Designing a minibinder for the NIP7 homolog of flowering plants

The target, the 60S ribosome subunit biogenesis protein NIP7 homolog from Mesangiospermae, presents a largely helical site where aromatic and aliphatic side chains lie among charged and polar ones. A binder has to cover the greasy surface without stranding those polar groups away from water. All structures and binding outcomes here were computed from modelled interfaces, and none was measured.

Target sequence: MRTLDEQETTIVFEKLFKFVGNNLKNIVDNPSYEGPAQDPLPGRYCFRLQKNRVYYASESLVKRATNVSKELLVSLGVQVGKFTHSGNFHLTIHALSLLAPNAKHKVWLKPTSEMSFLYGNAVLKAHLGRITEDINGGDGIVVYSMSDVPLGFGIATKSTKDVRKSDPQTMVVIHQGDIGEYLRLEDEL

Starting binder sequence: MSKFKKIKIVSKNRYKYELYLFLTESGKIAAALLIAKDKKGKEYAFFIPNITEEEFEELLKELQ

The two are predicted to dock like this:
Amino acid sequence: MRTLDEQETTIVFEKLFKFVGNNLKNIVDNPSYEGPAQDPLPGRYCFRLQKNRVYYASESLVKRATNVSKELLVSLGVQVGKFTHSGNFHLTIHALSLLAPNAKHKVWLKPTSEMSFLYGNAVLKAHLGRITEDINGGDGIVVYSMSDVPLGFGIATKSTKDVRKSDPQTMVVIHQGDIGEYLRLEDEL
Amino acid sequence: MSKFKKIKIVSKNRYKYELYLFLTESGKIAAALLIAKDKKGKEYAFFIPNITEEEFEELLKELQ
Repeated sequence: MRTLDEQETTIVFEKLFKFVGNNLKNIVDNPSYEGPAQDPLPGRYCFRLQKNRVYYASESLVKRATNVSKELLVSLGVQVGKFTHSGNFHLTIHALSLLAPNAKHKVWLKPTSEMSFLYGNAVLKAHLGRITEDINGGDGIVVYSMSDVPLGFGIATKSTKDVRKSDPQTMVVIHQGDIGEYLRLEDEL
Repeated sequence: MSKFKKIKIVSKNRYKYELYLFLTESGKIAAALLIAKDKKGKEYAFFIPNITEEEFEELLKELQ
């Protein structure tokens, strides 16, 4: 497990910025505990790379774990994504727990349309129950149920205005990850 | 060492600006985040990949 270099940092943070916008500062500059230390898990979190996978983990745990097995280190944080052989970075479904609380842009699916998305299909205009204002094409989107349960994430194809003018069969979010992946065991591959 | 450094909060031209510099743990510059907040509280964020020290200093000048 090691720290990120400049290029890795820029690539990861730019990908996160697509989804979280200005909330990126809160992910990177997590609050420090300034009072008496009462919790062995202080508020500061950091990014670490292991076997091409990037983790968002407690800084204090990572420092303590430098002298323990790597198997234990895997349990210390949230996986964010992985670098490919070509040097691209892809968010994995594990990142949803980091993205959803910080999401700038959201869509909510009608109950009858959730399973289509959970099978890995794109979101169509007809699937939407709600959409946030001020989306632009290329923005990162967190996908929710109408009960506010995070289902996954993807990339907007067009703006909120253009979505509202679109035909019902128009693709509006390109699928990138969904919680159904846990059941399909695809992350193990 | 910190992967993150808050540099400045400046009020200029009806906005409050916050500039954040993202560093590697070795202290090398990786990227910046510029946030502008208007008087209504709406935030506008700009991610600046691969910012150089020269570009950073120029940006600081423009915010003063």

The starting binder, the first lead, faced the site with a four-stranded sheet. Its F22, L33 and F47 lay against a hydrophobic patch formed by the target's F13, F17, L24 and V28, while its E25 formed a salt bridge with target R48.

Design 1. E18D/A31I was predicted to weaken binding. Binder E18, on strand 2, had only grazed target K25, as A31 on strand 3 had grazed target T10. The variant had no reliable pose, so the shorter acid and the bulkier, branched side chain could not be judged separately.

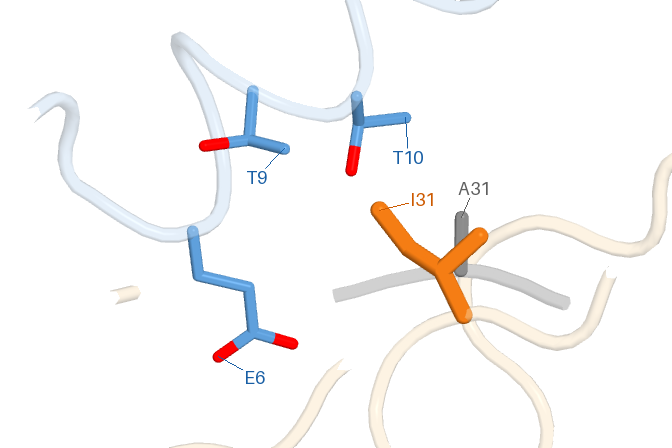
A31I beside target E6, T9 and T10, with the old side chain in gray, the new one in orange and target residues in blue. Dashes in these pictures mark polar contacts in a single prediction; the description keeps to bonds found in a majority of the models.

Design 2. With S2K/L63I, the modelled interface deteriorated, and no pose was well defined. Binder S2, in the N-terminal loop, had brushed target R44, while L63 in the helix made no lasting target contact. Lysine may have been repelled by the arginine, though an effect of L63I on the fold was also possible.

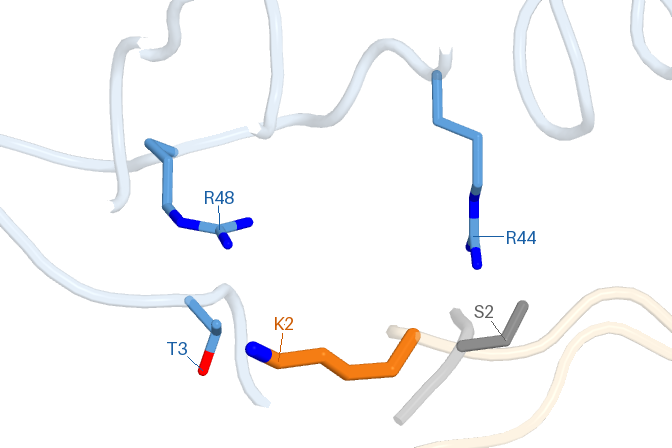
S2K with target T3, R44 and R48.

Design 3. L33M was predicted to strengthen binding greatly. Leucine on the binder's strand 3 had rested against target F17, and methionine kept that contact while reaching N22. Its longer, unbranched chain probably followed the edge of the hydrophobic patch more closely. An unfavorable approach between binder K3 and target R48 also disappeared. This design became the current lead.

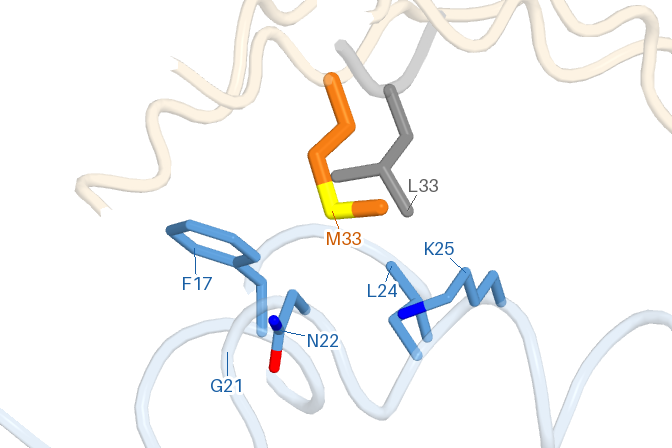
L33M with target F17, G21, N22, L24 and K25.

Design 4. F22M made the modelled interface deteriorate sharply. From strand 2, the binder's phenylalanine had covered target F13, L24 and V28, whereas the methionine variant found no dependable placement. A flexible chain presumably could not replace the broad, rigid face of the ring.

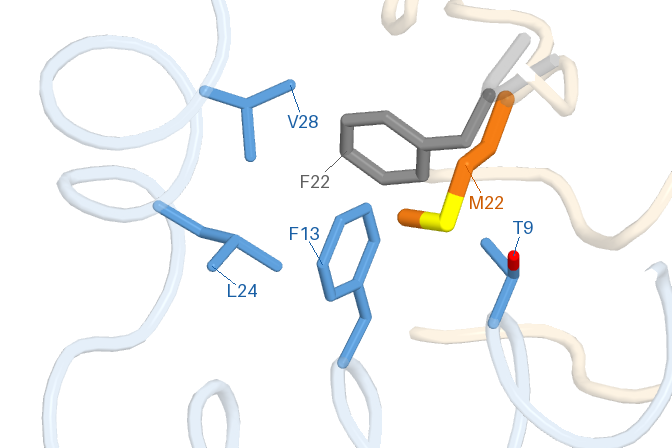
F22M with target T9, F13, L24 and V28.

Design 5. K42L was predicted to weaken binding. In the current lead, this lysine on strand 4 formed a salt bridge with target D134, outside the main patch. Leucine made no persistent target contact, suggesting that a useful charge pair had been given up for nothing.

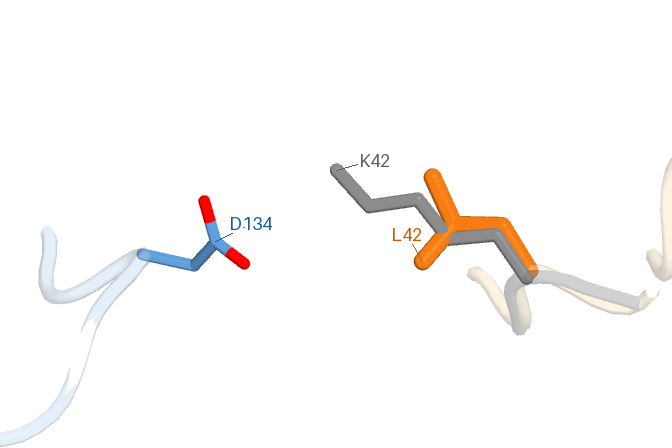
K42L with target D134.

Design 6. Under Y20W, the modelled interface improved substantially. Tyrosine on the binder's strand 2 had lain against target K25, and tryptophan extended the contact to D29. Binder M33 also gained contact with target L24. The larger ring probably covered more of the helix surface and helped seat the sheet. The current lead now carried Y20W/L33M.

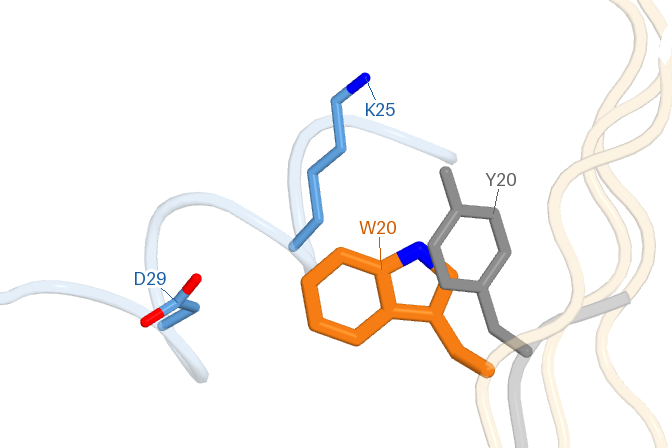
Y20W with target K25 and D29.

Design 7. E18L/E43G was predicted to weaken binding severely. In the current lead, binder E18 formed a salt bridge with target K25, and E43 on strand 4 hydrogen-bonded to target N22. Neither replacement could make those bonds, and glycine may also have loosened the strand. No credible pose emerged, and the loss could not be assigned to either mutation alone.

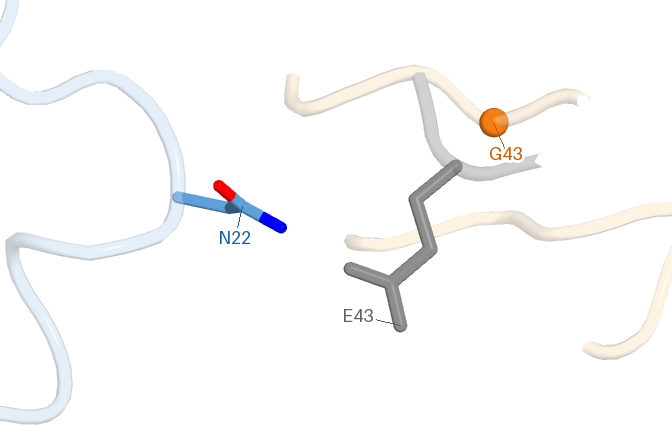
E43G near target N22, with the variant laid onto the earlier design's pose.

Design 8. For F4N/K28Q, the modelled interface deteriorated markedly. Binder F4 on strand 1 had touched target V28, D29 and R44, and the loop residue K28 had leaned on target E6. The variant's placement was uncertain. Losing the aromatic cover, the positive charge near an acid, or both could have been responsible.

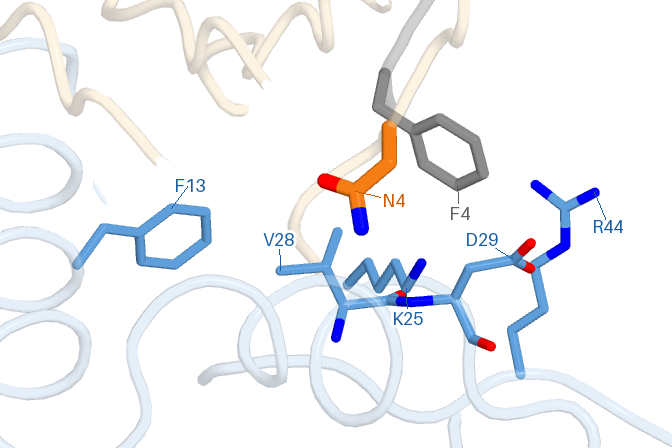
F4N near target F13, K25, V28, D29 and R44, with the variant laid onto the earlier design's pose.

Design 9. A45I brought a large predicted weakening of binding. Alanine on the binder's strand 4 had sat against target F17 and N22. The variant adopted a different pose, with I45 against target S97, P101 and P150 and its backbone hydrogen-bonded to S97. A nonpolar side chain branching next to the backbone may have fitted poorly beside N22 in the original arrangement.

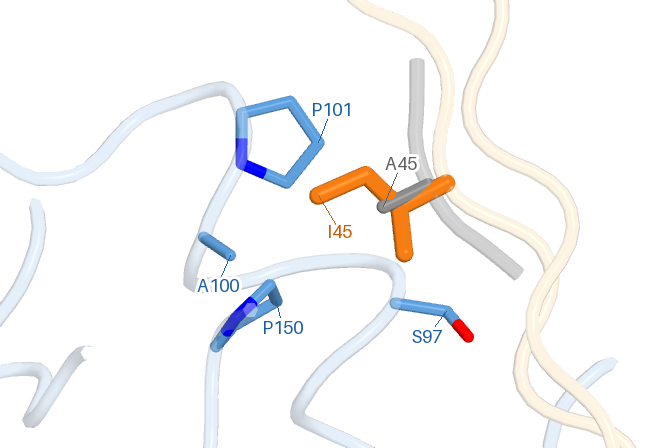
A45I with target S97, A100, P101 and P150, with the old binder laid onto the new pose.

Design 10. The modelled interface deteriorated greatly with F22Y. The ring still met target F13 and V28 but exchanged L24 for T9. Binder F4 moved from target D29 onto F13 and L24, and binder K3 picked up D29, while W20 lost D29 and T24 lost target D5. The added hydroxyl apparently suited this nonpolar spot badly and shifted the packing around it. Together with design 4, this pointed to a need for a plain aromatic ring.

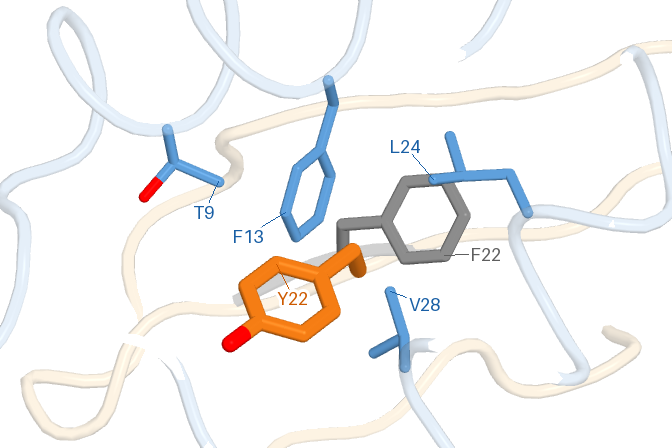
F22Y with target T9, F13, L24 and V28.

Design 11. E25R/F47D was predicted to weaken binding drastically, and it left the pose unresolved. Binder E25, in a loop, had touched target T3 and paired with R48, although it lay close to E59. F47 on strand 4 had spanned target F13, E14, F17 and L24. Arginine would face a like charge at R48, and aspartate would bring charge to the hydrophobic patch, so either mutation could have been costly.

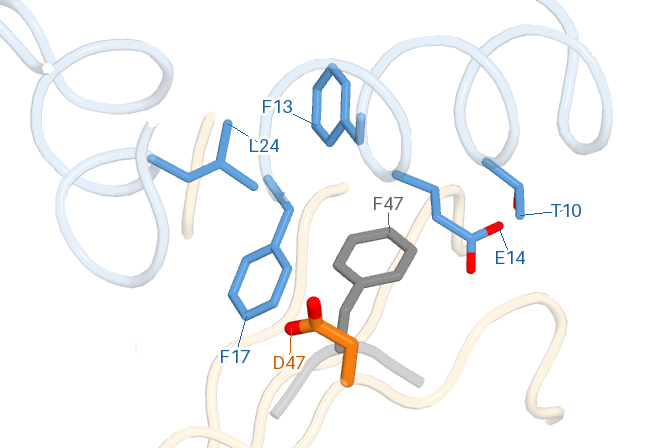
F47D near target T10, F13, E14, F17 and L24, with the variant laid onto the earlier design's pose.

Design 12. E18R caused a steep deterioration of the modelled interface. The binder's salt bridge to target K25 was no longer possible, and no trustworthy pose was found. The likely cause was an attraction turned into a repulsion, and this single mutation supported keeping glutamate there.

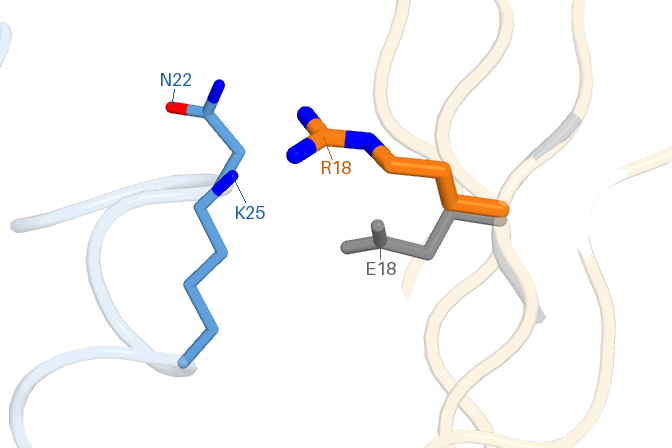
E18R near target N22 and K25, with the variant laid onto the earlier design's pose.

Design 13. M33L/F47Y was predicted to weaken binding considerably. In the current lead, binder M33 reached target F17, N22, L24 and K25, while F47 shared F17 and L24 with it. The variant did not settle into a clear pose. Reversing the earlier methionine mutation could have explained the loss, which left the effect of the added hydroxyl unknown.

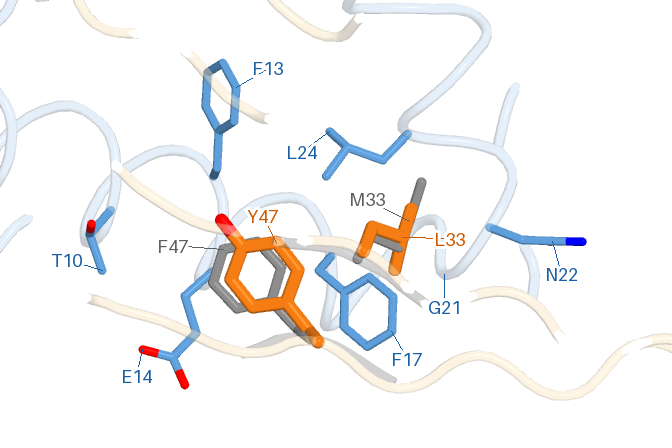
F47Y and M33L near target T10, F13, E14, F17, G21, N22 and L24, with the variant laid onto the earlier design's pose.

Design 14. With A31M, the modelled interface deteriorated heavily. The binder's alanine had made only glancing contact with target T10, and the variant could not be placed reliably. As with the isoleucine in design 1, there may have been no room for a larger side chain, though the contacts alone did not establish this.

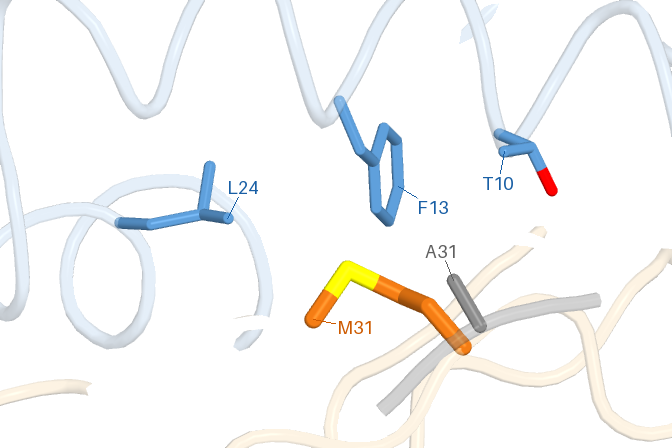
A31M near target T10, F13 and L24, with the variant laid onto the earlier design's pose.

Design 15. W20R was predicted to weaken binding by a wide margin. The binder's tryptophan had lain across target K25 and D29. Arginine might have paired with the acid, but no convincing pose resulted. It lacked the broad surface of either ring tried here and would have brought positive charge next to K25.

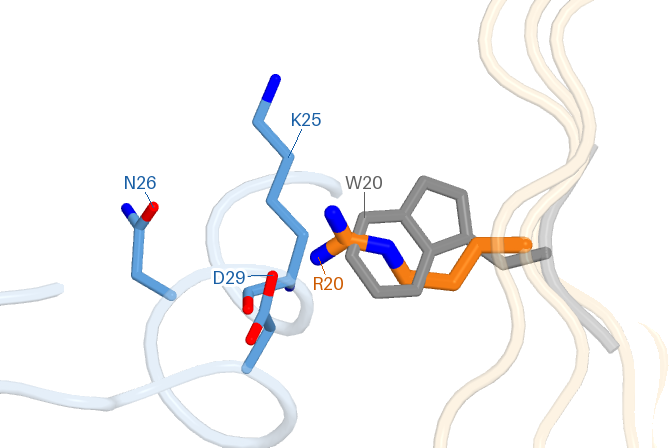
W20R near target K25, N26 and D29, with the variant laid onto the earlier design's pose.

Design 16. M33L/F56L led to a major deterioration of the modelled interface, leaving the binding pose in doubt. It removed the methionine that reached from target F17 to K25 and shrank a binder helix residue with no stable target contact. The outcome agreed with designs 3 and 13 in favoring methionine, although F56L may also have disturbed the fold.

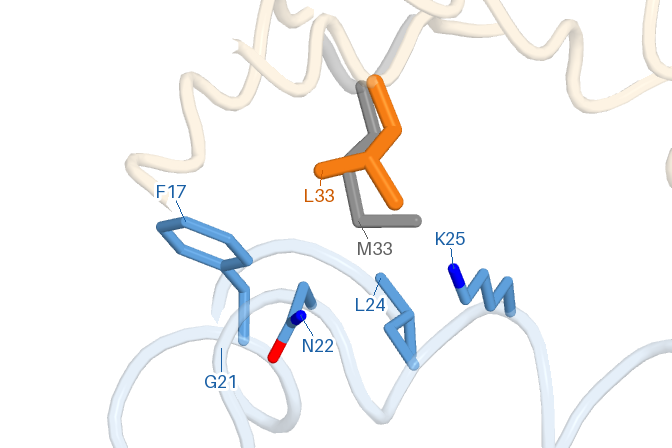
M33L with target F17, G21, N22, L24 and K25.

Design 17. S2N/A45D was predicted to strengthen binding. Binder S2 had only skimmed target R44 and Y45, whereas asparagine hydrogen-bonded to the backbone of target V28 and Y45 and nestled against target V28 and F47. Binder D45 kept alanine's contacts with target F17 and N22, adding hydrogen bonds to the backbone and side chain of N22 and a salt bridge with target K104. Unlike isoleucine, aspartate could apparently satisfy this polar border. Neither mutation was tested alone, and both entered the current lead.

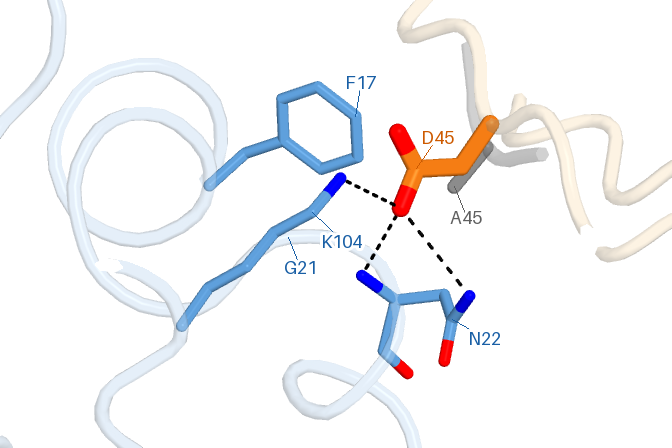
A45D with target F17, G21, N22 and K104.

The best design overall was design 17, carrying S2N/Y20W/L33M/A45D. Its interface was modelled with confidence and was predicted to bind far more strongly than that of the starting binder.

Final binder sequence: MNKFKKIKIVSKNRYKYELWLFLTESGKIAAAMLIAKDKKGKEYDFFIPNITEEEFEELLKELQ

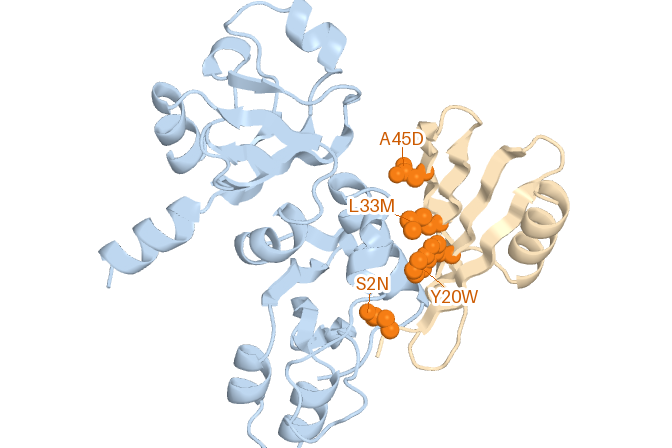
The final complex, with the target in pale blue, the binder in pale orange and the side chains that differ from the start as orange spheres.

The predictions favored closely fitted nonpolar cover over the target's F13, F17, L24 and V28. That meant phenylalanine at binder position 22, flexible methionine at 33 and the retained F47, with tryptophan at 20 lying across target K25 and D29. Binder F4 and F47 appeared worth keeping, though each was changed only alongside another mutation.

Around that patch, the predictions favored complementary polar groups: binder E18 toward target K25, E25 toward R48, K42 toward D134, and E43 and D45 toward N22, with D45 also reaching K104 and N2 bonding to the target backbone. Support for E18 and K42 came from single mutations, and for the others from paired ones. The models disfavored tyrosine or methionine at binder position 22, larger side chains at 31, isoleucine at 45, and arginine at 18 or 20, beside the target's K25.